# Binding the loops of a Rhodobacterales phosphatase

A phenylalanine set between a glycine and a proline marks one loop of this site on the target, a phosphatase from Rhodobacterales. A 75-residue minibinder lays its second and third helices across that loop, its neighbors and the nearby helix ends.

Target sequence: MDSILFSGGVQRRVSSKNWHSEIIAGGYRAVIFDCDGTLVDSSETHFKSFQAAVRAQGYDLNRRWYAHRTGLDRQSLLSAFSADVSGPFDVHLATRQSIDAFISTATEVSPIVATVELVQTIGQSHPLAVGTNAEVEVATASLQAINLLGYFDLVVSVSDDLPAKPAPDIFTRAIQKLGFPAAKTLVIEDSAEGVRAAVAAGSDVFQVIHC

Starting binder: SESYERVLRAIDRILARGGPSDERREETAQEFHELLLAYKAAGLLTPEERRELTEIFFRKLEARFRELRREAARR

Co-folded model of the target and the binder:
């Protein structure tokens, strides 16, 4: 697996084989991981959970429409869907229904092997946190399904009444609760929104590249 | 658990050594993480206990440093 390191306005490619050595050489004291697309392959499970909630109110969810909006938090995505339909749509009900649908099928997610291996190695010497646009119950269900939740001392999410990425708030809160400077805290992300959030929080970030 | 109670008492001792500076705050956090990693490696705390202790520690850390900054400002 390949990645791009963003550090001090510089970008360079880093193979996943070198992530551990880069973390040690970089002097990072803590690591924050994104969840969806970084640790768990959950995109199909999320789509089906939204589809179930939308269908419960008599609509259908187009895959192409969804594919353009996978970076949104749940409320923003369902609000965008509500704005695009010609009839009534209860966003609060769909929010609850899509969360429940995700949790009931969370065992269908799969680990992203390279990042999970990094968690298992660096977690022996570094405090770890999750910083996610997903609700805390959604993120914990995913991490539990792949037996990874136990490695994290902290989970920060939109459930903490924080604005979603690309706002830096999720990462700023996680950095604060790890107790080290942002410059000594590394973020692992896969999304452009997440990279922007990490940079704005003052952290270096590995952007994981999916092939 | 008995390990959980031992870490609770250690938290109070760690925080007592704190100071009002950012550097002292970072050192205090480092000491806590090293303690927690040692208990994790020994299998003496559940993941839930570790998350709870982390929340307790950082809540107390914020309160302690507000107090130290108020005391420093009185001079």

All structures and changes in binding described here are predicted, not measured. Each variant is made from and compared with the reference, the best design up to that point.

## Helix 2 and its neighbors

What happens when the binder's Lys40 is changed to Ile? The variant ranks far worse. Lys40, on helix 2, hydrogen-bonds to the backbone of target Gly123 and Tyr151. Isoleucine is shorter and has no side-chain donor, so losing those bonds is a likely cause, though the variant yields no reliable pose to inspect.

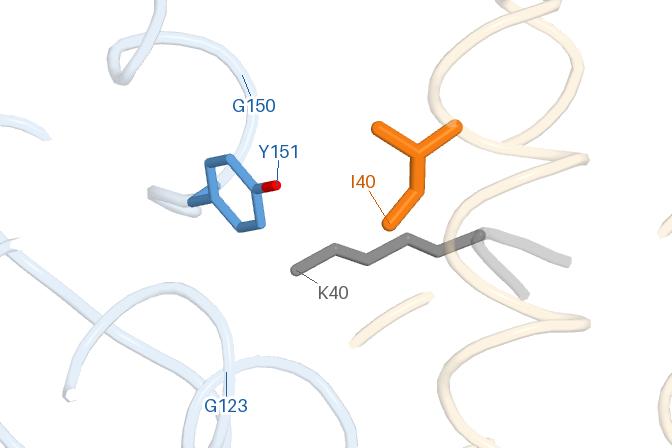
Lys40 to Ile, with the old side chain in gray, the new one in orange, and target Gly123, Gly150 and Tyr151 in blue. Throughout, dashed lines are the polar contacts of just the one model drawn; the discussion ignores those that don't recur across predictions.

How does the binder fare with Gln30 to Arg and Phe58 to Arg together? The pair is predicted to impair binding severely. In the reference, Gln30 hydrogen-bonds to target Arg29 and touches Phe180, while the binder's Phe58, on helix 3, lies against target Lys177, Leu178 and Gly179. The variant cannot be placed with confidence. Each edit brings positive charge near a positive target residue, so repulsion is plausible, but neither can be blamed alone.

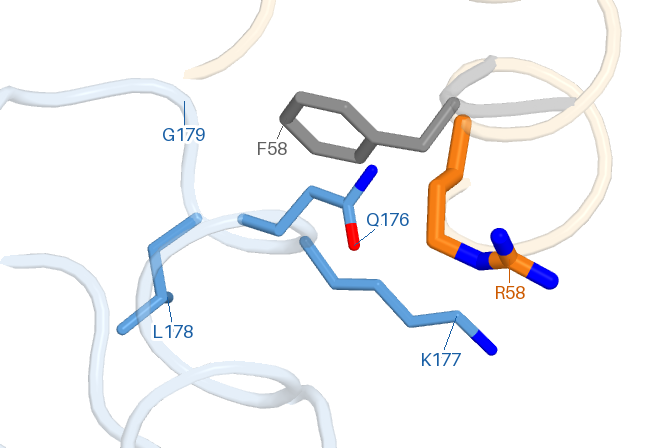
Phe58 to Arg near target Gln176, Lys177, Leu178 and Gly179, with the variant laid onto the reference pose.

What about Leu37 to Met in the binder? This edit is computed to be strongly unfavorable. Leu37 rests against target Ser125 and His126, where a helix runs into a loop. With methionine, no dependable binding arrangement emerges. Both side chains are hydrophobic, which suggests that leucine's compact, branched shape matters here.

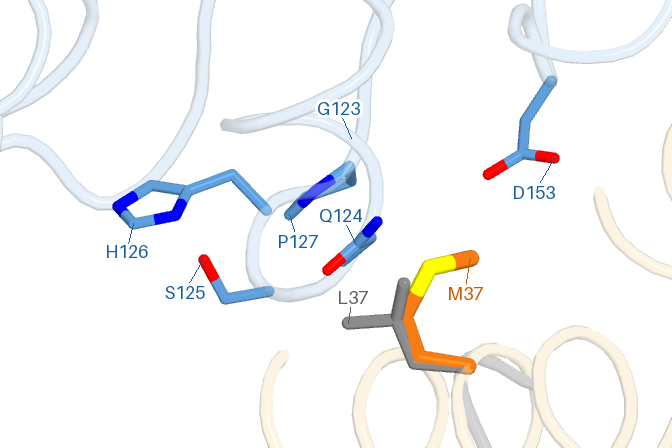
Leu37 to Met near target Ser125, His126 and Pro127, with the variant laid onto the reference pose.

What does a charge reversal, binder Glu26 to Arg, do? It ranks worse. Glu26 forms salt bridges with target Arg29 and Lys184 and lies against Phe180 and Pro181, whereas the arginine touches only target Gly179. Nearby contacts shift too: target Arg29 loses its hydrogen bond from binder Gln30 and pairs with binder Glu34. That pairing apparently does not make up for removing an acid from a basic patch.

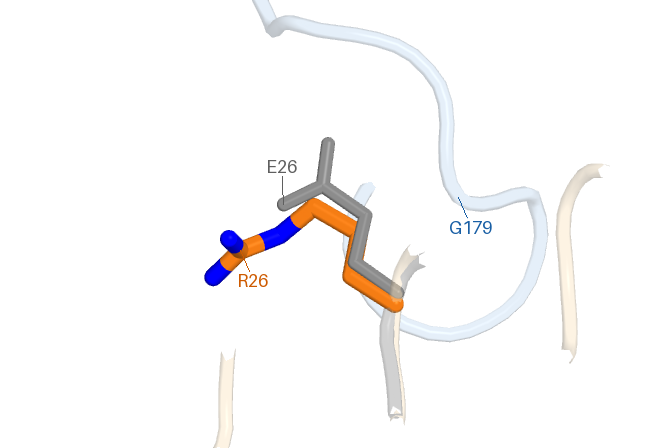
Glu26 to Arg beside target Gly179, with the old binder laid onto the new pose.

And if the edit is binder Gln30 to Ala? The variant ranks far better and becomes the reference. Alanine gives up the hydrogen bond to target Arg29 but stays in contact with Phe180. The contacts alone do not explain the gain. Alanine favors helices, and its methyl group may sit more easily against the aromatic ring than a flexible, polar glutamine does.

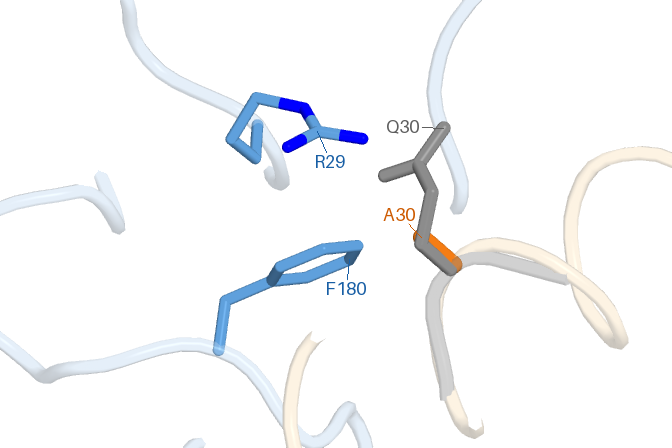
Gln30 to Ala beside target Arg29 and Phe180.

## The face shared by helices 2 and 3

What comes of combining Leu36 to Arg with Phe58 to Glu in the binder? The combination ranks far worse. Leu36 only grazes target Asp153, and the arginine forms a salt bridge with it. However, binder Arg50 loses its own bridge to that aspartate, and binder Lys40 loses its bond to target Tyr151. Glu58 keeps contact with target Lys177 but leaves Leu178 and Gly179. The new arginine may displace an existing partner, though the effects of the edits cannot be separated.

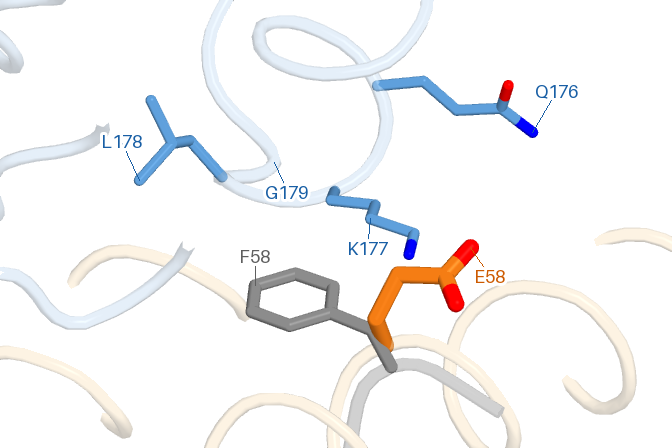
Phe58 to Glu beside target Gln176, Lys177, Leu178 and Gly179.

How is an aromatic ring received, with binder Leu37 to Tyr? Binding is predicted to be greatly impaired. The side chain leaves target Ser125 and His126 for Gln124, touching it and hydrogen-bonding to its backbone. Meanwhile binder Lys40, Arg50 and Arg51 lose polar links to target Tyr151, Asp153 and Phe152, respectively. As with methionine, shape seems to matter, and the bulky ring may push its neighbors out of alignment.

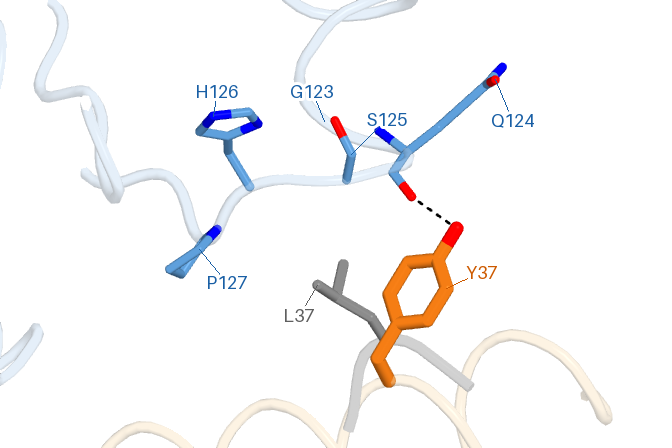
Leu37 to Tyr beside target Gln124, Ser125 and His126.

What is the effect of Arg51 to Glu on the binder's helix 3? It is computed to be highly unfavorable. In the reference, Arg51 hydrogen-bonds to the backbone of target Leu149 and Phe152 and leans on Leu149 and Asp153. Glutamate merely touches target Leu154. It cannot donate hydrogen bonds to backbone carbonyls, and the nearby aspartate probably repels it.

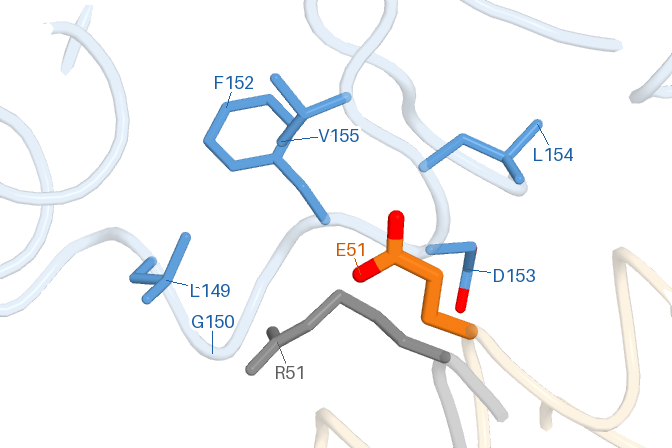
Arg51 to Glu beside target Leu149, Phe152, Asp153 and Leu154.

## Behind the contact face

What follows from Tyr4 to Phe on the binder's helix 1, together with Arg24 to Ala on helix 2? The variant ranks better, and both edits are carried forward. Neither position makes lasting contact with the target, before or after. Elsewhere, binder Ala29 gains contact with target Phe180, and binder Phe58 trades target Leu178 and Gly179 for Gln176. The benefit may be indirect, through how the helices settle, and cannot be assigned to either edit.

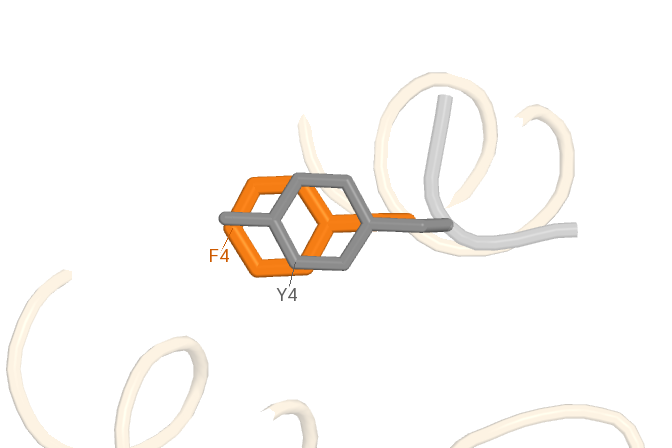
Tyr4 to Phe, with no target residue close enough to be drawn.

## Around the target's Phe180 and Asp153 loops

How does an uncharged side chain compare, with binder Glu26 to Met? It is predicted to impair binding. Methionine still lies against target Phe180 and Pro181, but the salt bridges to Arg29 and Lys184 disappear. Taken with the arginine variant, this suggests that the position needs negative charge as well as packing.

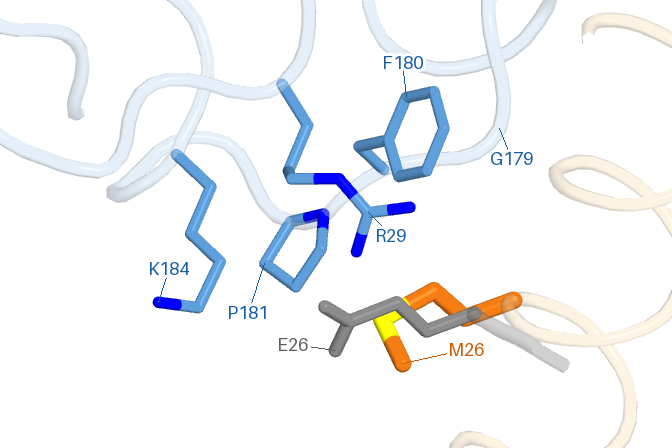
Glu26 to Met beside target Arg29, Phe180, Pro181 and Lys184.

Where does binder Ala29 to Leu rank? It ranks far worse than the reference. Alanine sits against target Gly179 and Phe180, and with leucine the modelled complex is too uncertain to interpret. Glycine lets a helix come very close to the target's backbone, so there is probably little room for a larger side chain.

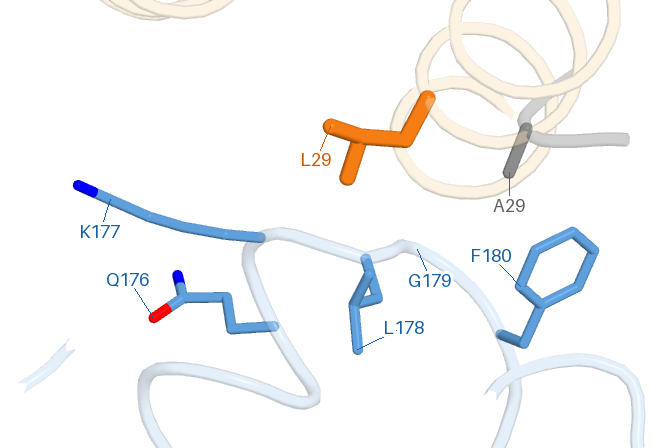
Ala29 to Leu beside the target stretch from Gln176 to Phe180.

What if the charge is kept, as in binder Arg50 to Lys? The swap is computed to be unfavorable. Like arginine, lysine hydrogen-bonds to the backbone of target Gly150 and forms a salt bridge with Asp153. Nearby, binder Thr54 gains contact with that aspartate, while binder Arg51 loses its bond to target Phe152. These differences are small, but arginine's broad, flat tip may hold the local network in better alignment.

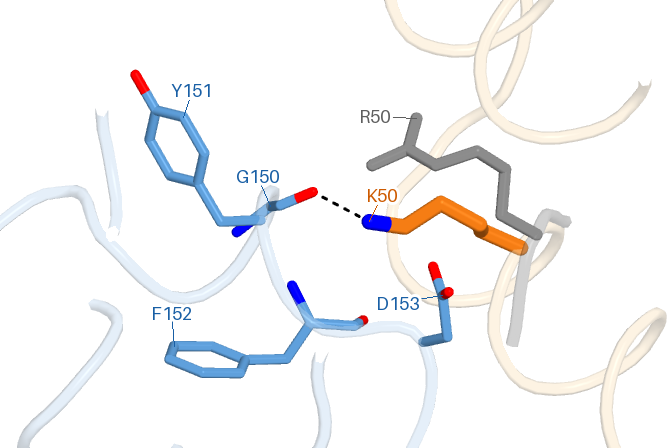
Arg50 to Lys beside target Gly150, Tyr151, Phe152 and Asp153.

How do Leu36 to Tyr and Arg50 to Asn act together in the binder? They are predicted to impair binding sharply. In the reference, Leu36 hardly reaches target Asp153, while Arg50 ties the binder to both that residue and target Gly150. The variant has no trustworthy pose. Asparagine is neutral and probably too short to replace arginine, and tyrosine may crowd the area, so either edit could be responsible.

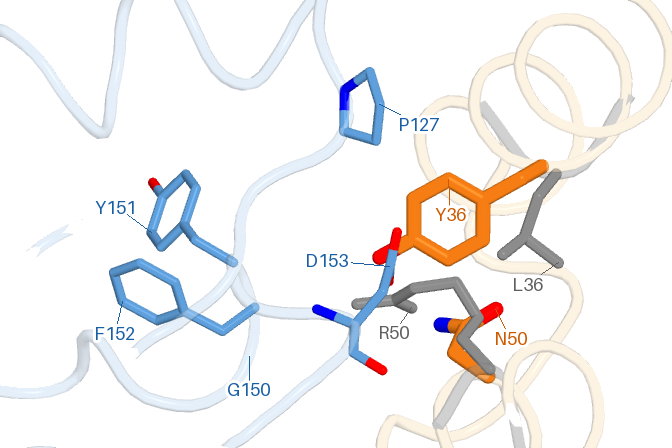
Arg50 to Asn and Leu36 to Tyr near target Pro127, Gly150 and Asp153, with the variant laid onto the reference pose.

What does Phe58 to Ala do for the binder? It is predicted to improve binding, and this variant becomes the reference. The ring touches target Gln176 and Lys177, whereas alanine touches only Lys177, so added contact is not the explanation. A small, neutral, helix-favoring residue may let helix 3 settle more comfortably. The earlier charged replacements came with other edits and do not show that the ring is needed.

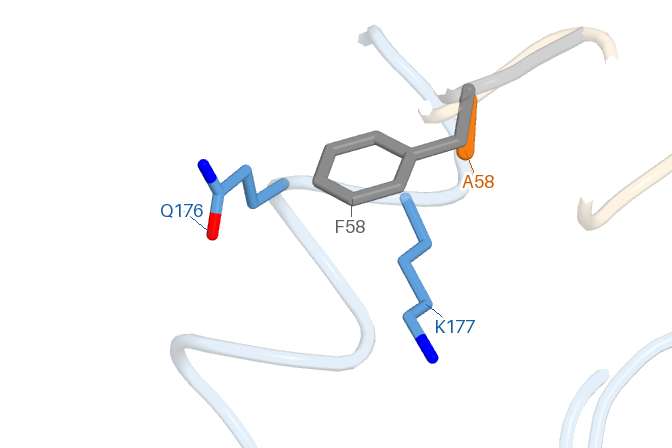
Phe58 to Ala beside target Gln176 and Lys177.

With alanine now at binder position 58, how does Ala29 to Leu fare? It again ranks far worse. This time leucine is modelled against target Gly179 and Phe180, just as alanine is. However, binder Glu26 loses target Pro181, binder Ala30 loses target Phe180, and binder Arg25 moves its hydrogen bond from the backbone of target Gln176 to that of Gly179. The extra bulk seems to prop helix 2 away from the loop.

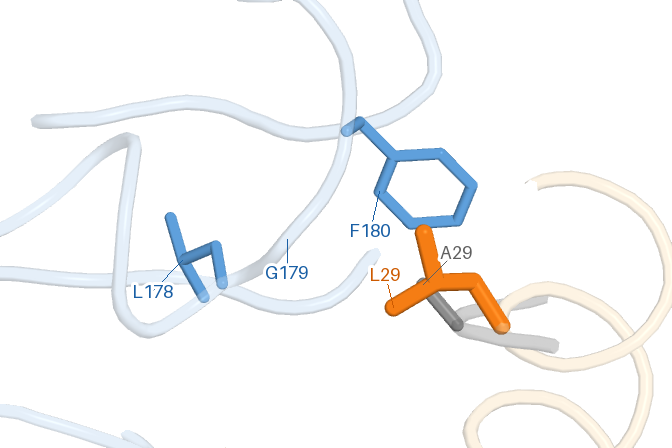
Ala29 to Leu beside target Leu178, Gly179 and Phe180.

## The whole interface

The best design carries Tyr4 to Phe, Arg24 to Ala, Gln30 to Ala and Phe58 to Ala. It ranks far better than the start, and its interface is predicted with confidence.

Final binder: SESFERVLRAIDRILARGGPSDEAREETAAEFHELLLAYKAAGLLTPEERRELTEIFARKLEARFRELRREAARR

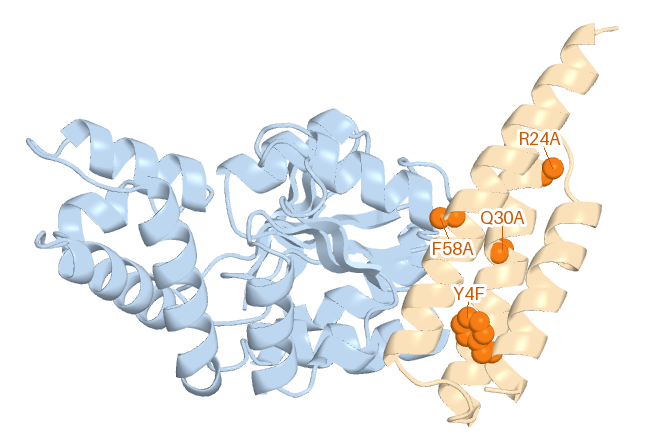
The final complex, with the target in pale blue, the binder in pale orange, and side chains that differ from the start as orange spheres.

So what does this target want from a binder? Against the target's Lys177 to Phe180 stretch, the predictions favor small side chains: alanine at binder positions 29, 30 and 58. Beside them they favor an acid, binder Glu26, paired with target Arg29 and Lys184. Binder His33, against target Pro127 and Phe180, and binder Glu55, paired with target Lys177, also belong to the interface, though no variant tests them.

Across the rest of the site, the predictions favor a compact leucine at binder position 37 and long, positive hydrogen-bond donors at Lys40, Arg50 and Arg51, which reach the target's backbone and, for the arginines, Asp153. They argue against bulk at binder position 29, reshaping position 37, removing or reversing the charges at 26, 40 and 51, and even trading Arg50 for lysine. In these models, a new contact is a poor bargain when it costs its neighbors theirs.